Substitutions in a minibinder against a DMP19 domain protein

The target is the DNA mimic protein DMP19 C-terminal domain-containing protein from Flavobacterium.

Target sequence: MNIDLLKLKEKLKILSDDDFDFEVADYLLTVKFDGKPLSQIQRQVVSTNILDNEVFNGGFDQFYLNNEDEYIDDAIDGLREFGATKFLELAIKSKEIYLRDKELYTSDRNPYFDPLDDKFYELDHYGELRINYVKAHLDEIIE

Starting binder sequence: RRSFKEDLIDRMEQKVQALDLSDEQKEKVDEAKAEVKEKLDEIENASGGGPKQMLELRHAYLQFKDDLEEILAEN

The two are predicted to dock like this:
Amino acid sequence: MNIDLLKLKEKLKILSDDDFDFEVADYLLTVKFDGKPLSQIQRQVVSTNILDNEVFNGGFDQFYLNNEDEYIDDAIDGLREFGATKFLELAIKSKEIYLRDKELYTSDRNPYFDPLDDKFYELDHYGELRINYVKAHLDEIIE
Amino acid sequence: RRSFKEDLIDRMEQKVQALDLSDEQKEKVDEAKAEVKEKLDEIENASGGGPKQMLELRHAYLQFKDDLEEILAEN
Repeated sequence: MNIDLLKLKEKLKILSDDDFDFEVADYLLTVKFDGKPLSQIQRQVVSTNILDNEVFNGGFDQFYLNNEDEYIDDAIDGLREFGATKFLELAIKSKEIYLRDKELYTSDRNPYFDPLDDKFYELDHYGELRINYVKAHLDEIIE
Repeated sequence: RRSFKEDLIDRMEQKVQALDLSDEQKEKVDEAKAEVKEKLDEIENASGGGPKQMLELRHAYLQFKDDLEEILAEN
């Protein structure tokens, strides 16, 4: 067993939920940007963190501007696995808008995302569901 | 809407506010806070956003947490 992974799992057991979510995302992003392939469950988790960061910062328009379709499918799968049904609906609708409008070749913000952004900000965030899912699958995610 | 840098600064301030620091520790923490804020600005200015920038910002914040733990352990 890798000693760094054992230390990480020990640390995660005593963290607050907010710090737990932060540290798991950091681990997965580090693995990804070290060039190591992520498993399906790892991609499902980290892609939802990427979605959250982009949408809170600049809405779904920013998520697609920065990432195109790279993370949306894994994020949808993650939201489905977490049981984040209302956010899953928003993510699916956002992909439909992206696919419909991506060929318009405009630099302007797509206003069709605005109602989805508003709903994303209004809903109680699904972070607890992600945290519970990761705790239930810790050995598969921290590997 | 709120930048990820602003969220990290809030996290940093909240962790520090929860601590009972000696005068010496307060000086070291203030220096560490100033350094991480400068690093966050450098990262934000060097790239246009996205997941790579978010990773770099997260690493800078985690380095601050490690520095804080070291400061607390000195006494």

All structures and binding outcomes here are computed predictions, not laboratory measurements.

Round 1. The binder receives R1K and P51H. Its loop residue R1 pairs with target D117 and touches N57, G58 and Y121; P51, in helix 3, rests against target F33, I50, N67 and Y71. Claim: this variant is predicted to bind better than the baseline, the best design so far. Agree or disagree? Prediction: Disagree; it binds far worse. No reliable bound structure emerges. Histidine may crowd the proline's site, but either substitution could be responsible.

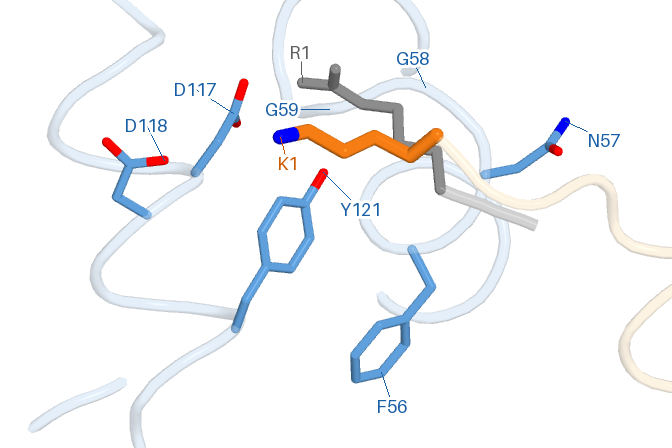
R1K near target N57, D117 and Y121, with the old side chain gray, the new one orange and target residues blue. Each close-up shows one of several predicted models, with close polar atoms joined by dashes; the text goes by what most predictions agree on, which may be fewer bonds.

Round 2. Binder loop residue S3 grazes target N57, while K26, in helix 2, makes no lasting contact. Do S3T and K26R hurt predicted binding? Prediction: No, it is essentially unchanged. T3 still grazes N57 and R26 stays off the target, so these conservative changes probably have little to affect.

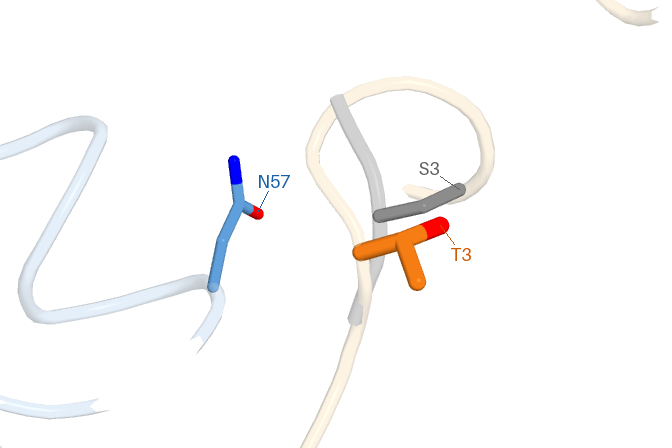
S3T beside target N57.

Round 3. S3N alters the same loop position, and L55I replaces a helix 3 leucine lying against target L29, T30 and F33. Is this a predicted improvement or a regression? Prediction: A large regression, with no dependable binding arrangement. Isoleucine branches close to the backbone and may fit this surface poorly, though S3N cannot be excluded.

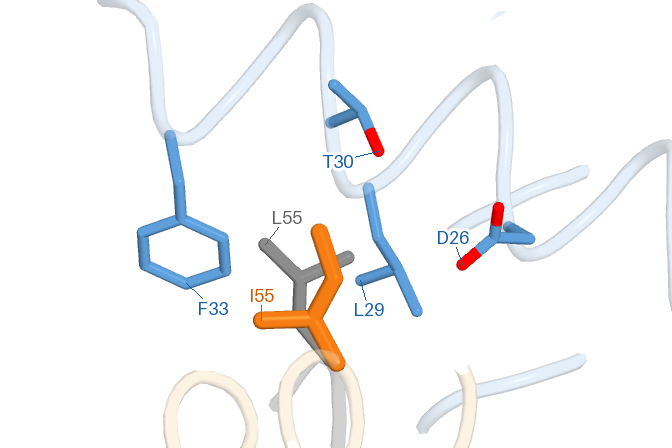
L55I with target D26, L29, T30 and F33.

Round 4. Binder L62, in helix 3, contacts target F22 and D26. Does L62E give better predicted affinity than the baseline? Prediction: No, about equal affinity. E62 sits near the like charges of target E23 and D26, and binder R1 and K15 lose their salt bridges. New contacts may compensate, including binder F4 against target F22 and binder R11 with target D19.

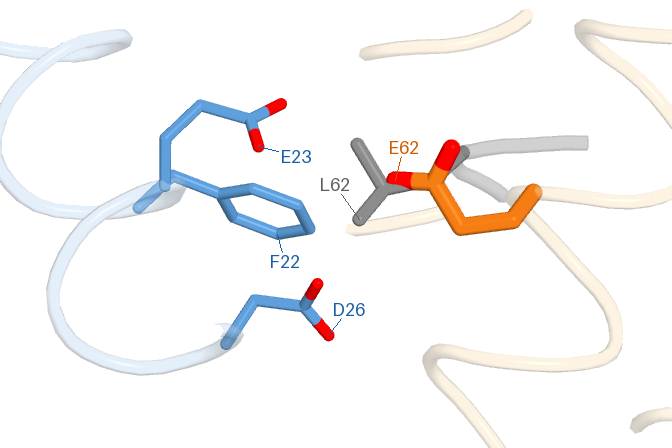
L62E with target F22, E23 and D26.

Round 5. Binder R1 forms a salt bridge with target D117 and a hydrogen bond with Y121, but lies near the positive R109. Is R1H predicted to be harmful or helpful to the complex? Prediction: Neither; roughly neutral. H1 keeps only the packing against target N57 and Y121. Relief from charge repulsion may offset the lost bonds.

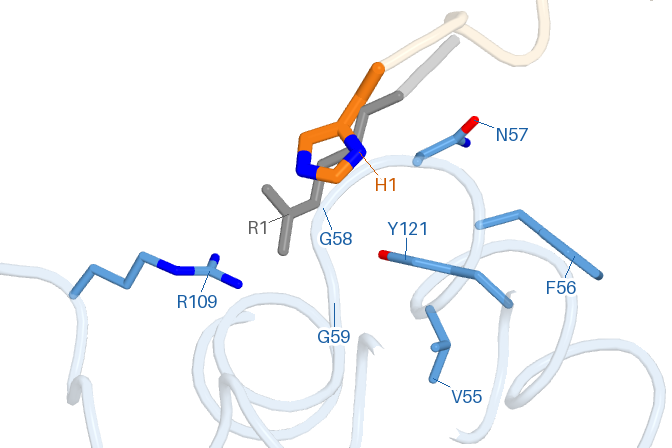
R1H with target N57, G58, R109 and Y121.

Round 6. Binder K65, in helix 3, pairs with target E23. Claim: K65R improves predicted binding. Agree or disagree? Prediction: Disagree; it is about equal. R65 pairs with both target D19 and E23 but approaches the target's positive K11, so attraction and repulsion may cancel.

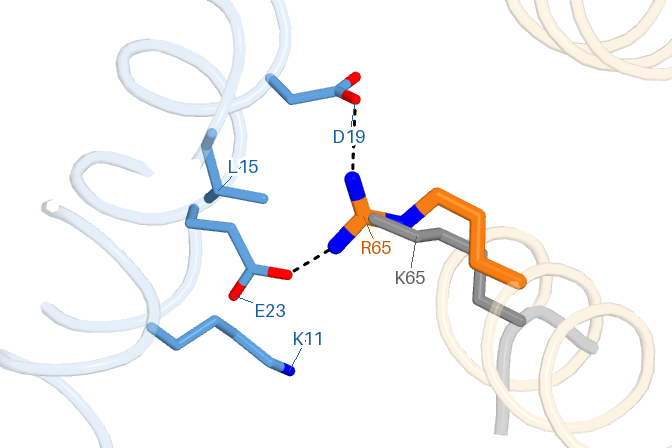
K65R with target K11, D19 and E23.

Round 7. Binder M54, in helix 3, leans on target N53. Does M54F hurt predicted binding? Prediction: No, it helps, and M54F enters the baseline. F54 reaches target E54 as well as N53. Its flat, rigid ring probably covers this polar surface better than flexible methionine.

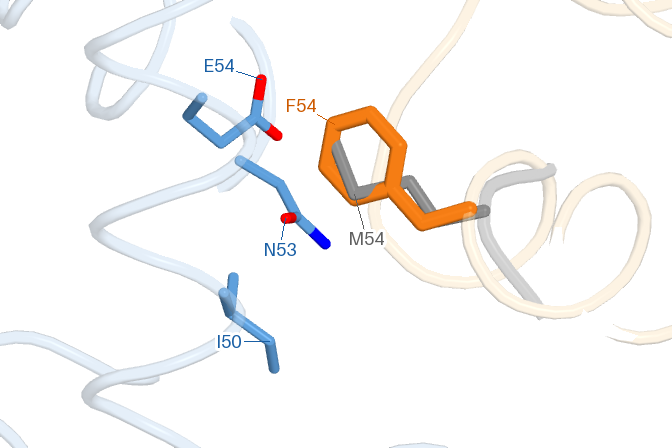
M54F with target I50, N53 and E54.

Round 8. K15T replaces the helix 1 partner of target D19, and P51L replaces the proline against target F33, I50, N67 and Y71. Is the predicted result an improvement or a regression? Prediction: A large regression, leaving the binder without a trustworthy placement. Threonine cannot form the salt bridge and leucine may not fit the proline's site; their effects cannot be separated.

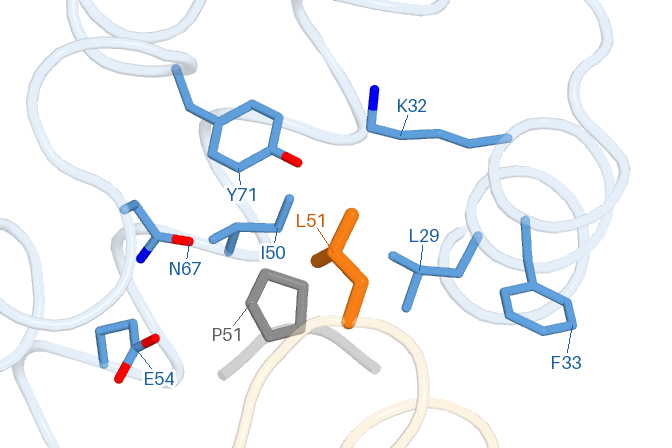
P51L with target F33, I50, N67 and Y71.

Round 9. Binder loop residue G50 brushes target E54 and N66, and binder F54 covers target N53 and E54. Do G50Y and F54W give better predicted affinity? Prediction: No, far poorer affinity. No convincing complex forms. Both add bulk in the same region, and losing glycine may also strain the loop.

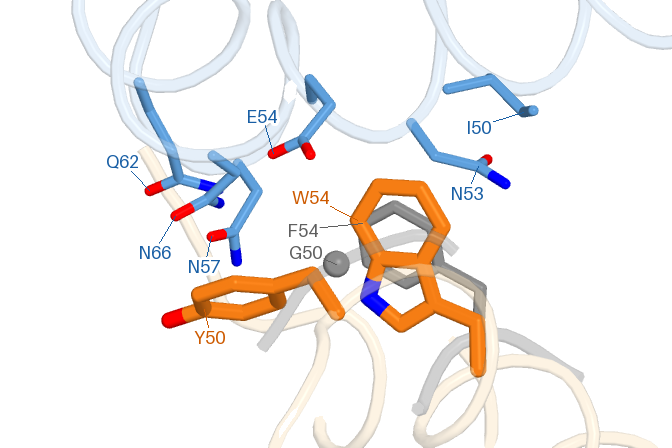
F54W and G50Y with target N53, E54, N57 and N66.

Round 10. The binder receives F4Y, Y61H and K65Y. F4, in helix 1, skims target F22, N53 and N57; Y61, in helix 3, contacts F22; and K65 now pairs with D19 and E23. Is the set predicted to be harmful or helpful? Prediction: Very harmful. Y4 settles against target N53, but H61 and Y65 have no lasting contacts. Losing both aromatic packing and charge pairing plausibly explains the drop.

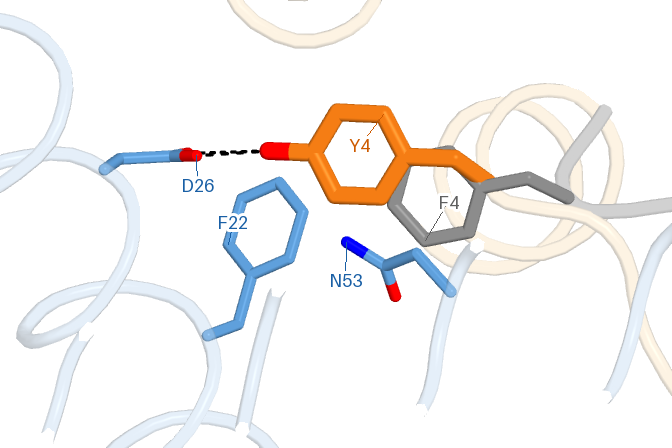
F4Y with target F22, D26 and N53.

Round 11. P51D and L62N replace the binder's proline by target F33 and I50 and its leucine against target F22, E23 and D26. Claim: the variant is a better predicted binder. Agree or disagree? Prediction: Disagree; it binds far worse. D51 bonds with target K32 and Y71 but nears the negative E70. N62 hydrogen-bonds to target D26, while binder H59 loses its bonds to D26 and T30. The new polar contacts may not repay those losses and the cost of placing charge beside hydrophobic residues.

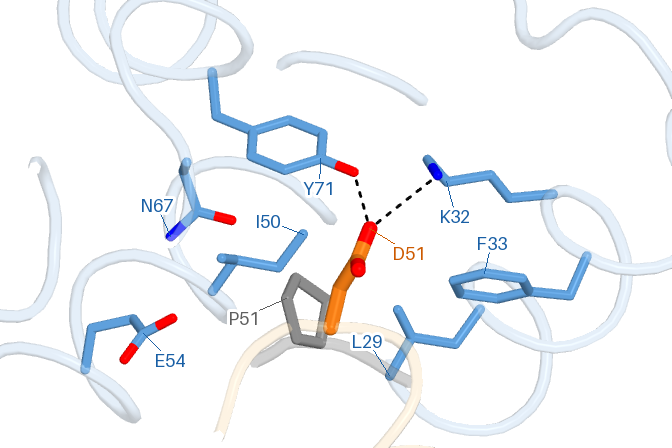
P51D with target K32, F33, I50 and Y71.

Round 12. Binder L55 touches target L29, T30 and F33. Binder R58, also in helix 3, lies against target F22 and D26 and hydrogen-bonds to the F22 backbone. Do L55N and R58M hurt predicted binding? Prediction: Yes, severely, and no bound arrangement is reliable. Asparagine may cover too little of L29 and F33, and methionine cannot donate the hydrogen bond, but neither is tested alone.

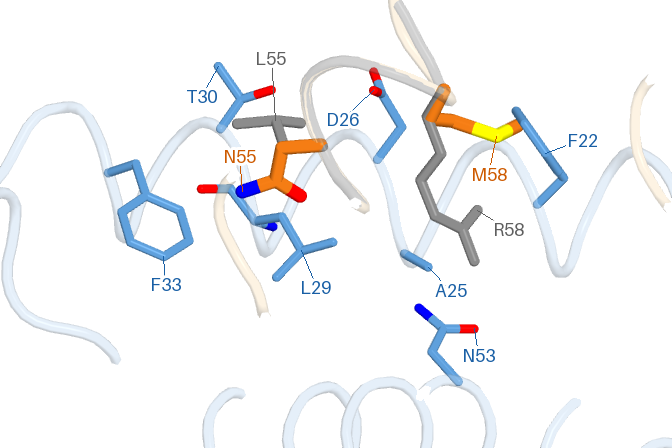
R58M and L55N, overlaid on the earlier design's pose, with target F22, D26, L29 and F33.

Round 13. L55R and R58L alter those same positions, while L8E replaces a helix 1 leucine touching target F22. Is this a predicted improvement or a regression? Prediction: Neither; it performs on par. E8 still touches target F22, R55 lies along L29 and F33, and L58 covers F22, A25 and D26. The carbon portions of these side chains apparently preserve enough packing, even as binder K15 loses its salt bridge.

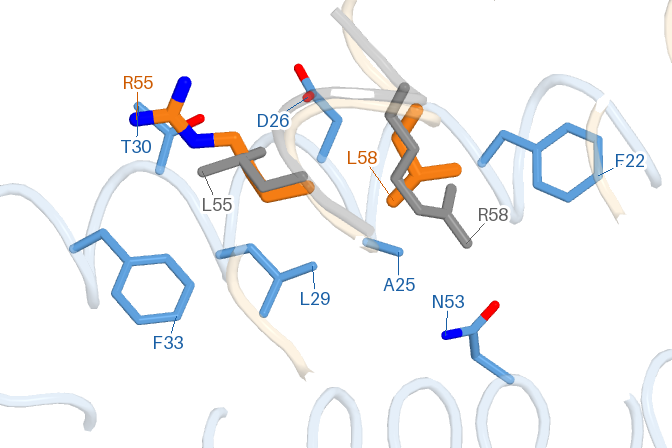
R58L and L55R with target F22, A25, D26, L29 and F33.

Round 14. Binder R58 spans target F22 and D26. Does R58A give better predicted affinity? Prediction: No, poorer affinity. A58 touches only F22, without the backbone hydrogen bond. Since leucine was tolerated in round 13, albeit with other changes, lost bulk may matter more than lost charge.

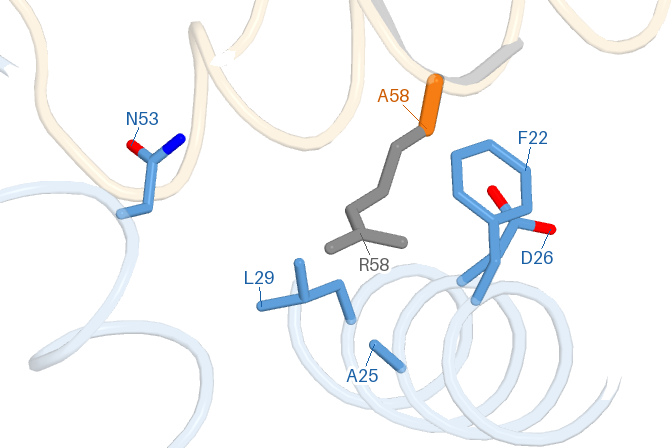
R58A with target F22, A25 and D26.

Round 15. P51A and Y61V shrink the binder's proline against target F33, I50, N67 and Y71 and its tyrosine against target F22. Is the pair predicted to be harmful or helpful? Prediction: Harmful. A51 loses N67 but keeps the other neighbors, and V61 still touches F22. Either smaller side chain may fill its site less well.

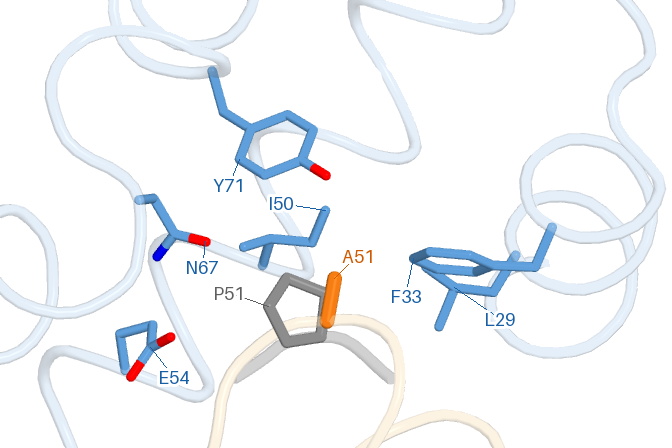
P51A with target F33, I50, N67 and Y71.

Round 16. The binder receives R2S, R11K and F54L. Loop residue R2 grazes target F56 and N57; R11, in helix 1, pairs with D18 and touches F22; and F54 covers target N53 and E54. Claim: predicted binding improves. Agree or disagree? Prediction: Disagree; it is far worse. S2 has the same light contacts. Binder K11 pairs with target D18 and D19 but leaves F22, and L54 retains only N53. Lost packing may outweigh the added charge pairing.

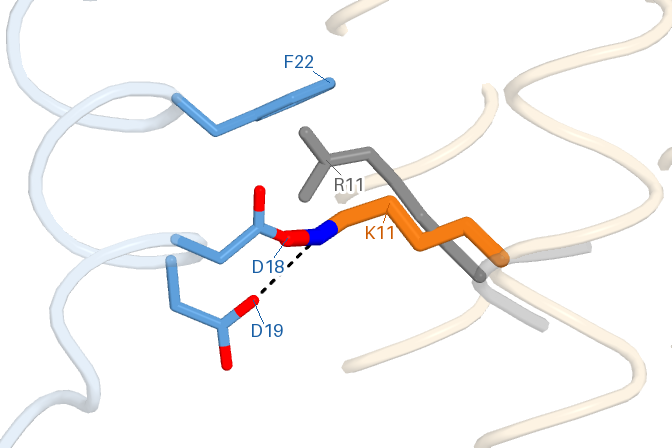
R11K with target D18, D19 and F22.

Round 17. Binder G48 and G49, in the loop before helix 3, lightly touch target N66. Do G48P and G49T hurt predicted binding? Prediction: No, they help, and both join the baseline. P48 makes no lasting contact, and T49 only brushes target N57, Q62 and N66. These contacts do not explain the gain; a stiffer loop might.

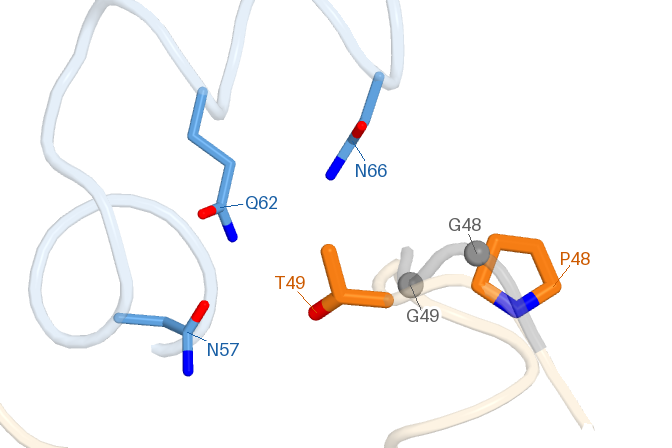
G49T and G48P with target N57, Q62 and N66.

Round 18. The binder receives N45E, L55H and H59Q. N45, in helix 2, is off the interface; L55 contacts target L29, T30 and F33; and H59, in helix 3, hydrogen-bonds to D26 and T30. Is this a predicted improvement or a regression? Prediction: An improvement, and all three are carried forward. E45 stays off the target and Q59 keeps the T30 bond. H55 retains leucine's neighbors, reaches D26 and hydrogen-bonds to T30, while the binder's T49 backbone bonds to target N66. A polar ring may suit this partly hydrophobic patch, though no substitution can take sole credit.

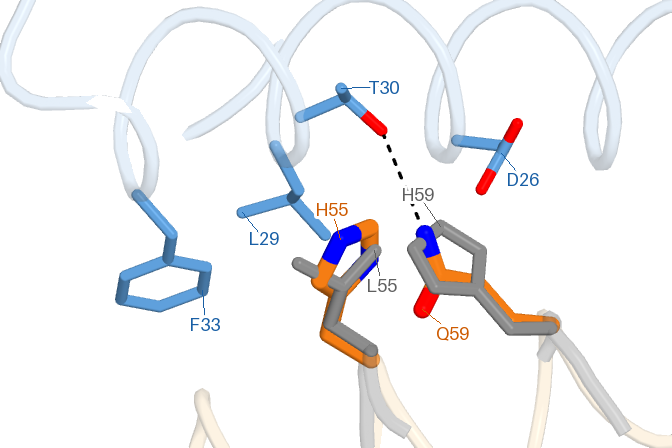
L55H and H59Q with target D26, L29, T30 and F33.

Round 19. Binder E27, in helix 2, has no lasting target contact. Does E27A give better predicted affinity? Prediction: No, about equal affinity, so the baseline stands. A27 is likewise away from the target, which probably explains the indifference.

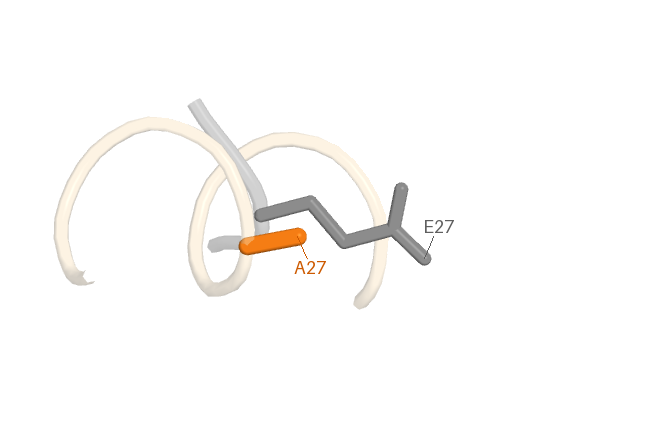
E27A, with no target residue near enough to be drawn.

The best design is the round 18 variant, carrying N45E, G48P, G49T, M54F, L55H and H59Q. Its interface is modelled with confidence, and it is predicted to bind far better than the starting binder.

Final binder sequence: RRSFKEDLIDRMEQKVQALDLSDEQKEKVDEAKAEVKEKLDEIEEASPTGPKQFHELRQAYLQFKDDLEEILAEN

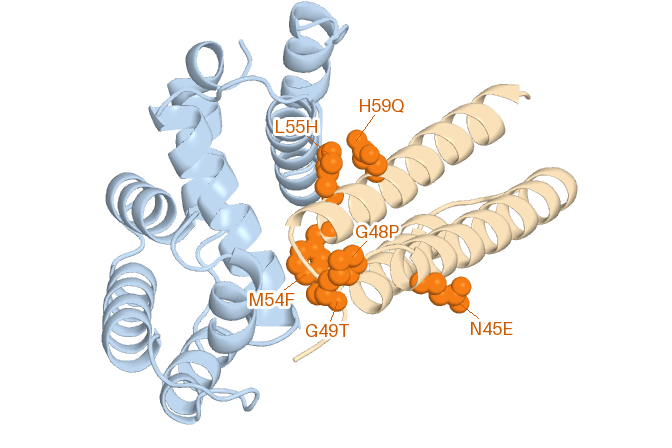
The final complex, with the target pale blue, the binder pale orange and side chains that differ from the start as orange spheres.

Against this target, the predictions favor an interface carried mainly by binder helix 3. They favor phenylalanine at 54 over target N53, E54 and N57, and a substantial side chain at 58 across target F22, A25 and D26. Histidine at 55 with glutamine at 59 suits the patch around target L29, T30 and F33, combining packing with hydrogen bonds to T30. Proline at 51 is worth keeping, since every variant replacing it fared worse, although each carried another substitution. The preceding loop does better with proline and threonine at 48 and 49 than with glycines.

Binder L8, R11 and Y61 surround target F22, while the positive R11, K15 and K65 meet the target's acidic D18, D19 and E23. Positions 1 and 62 tolerate at least some change, and extra salt bridges do not ensure better predicted binding. The predictions argue against shrinking position 58 to alanine and, less certainly because the substitutions came in groups, against adding bulk at both 50 and 54, using isoleucine or asparagine at 55, or giving up the contacts at 61 and 65 together.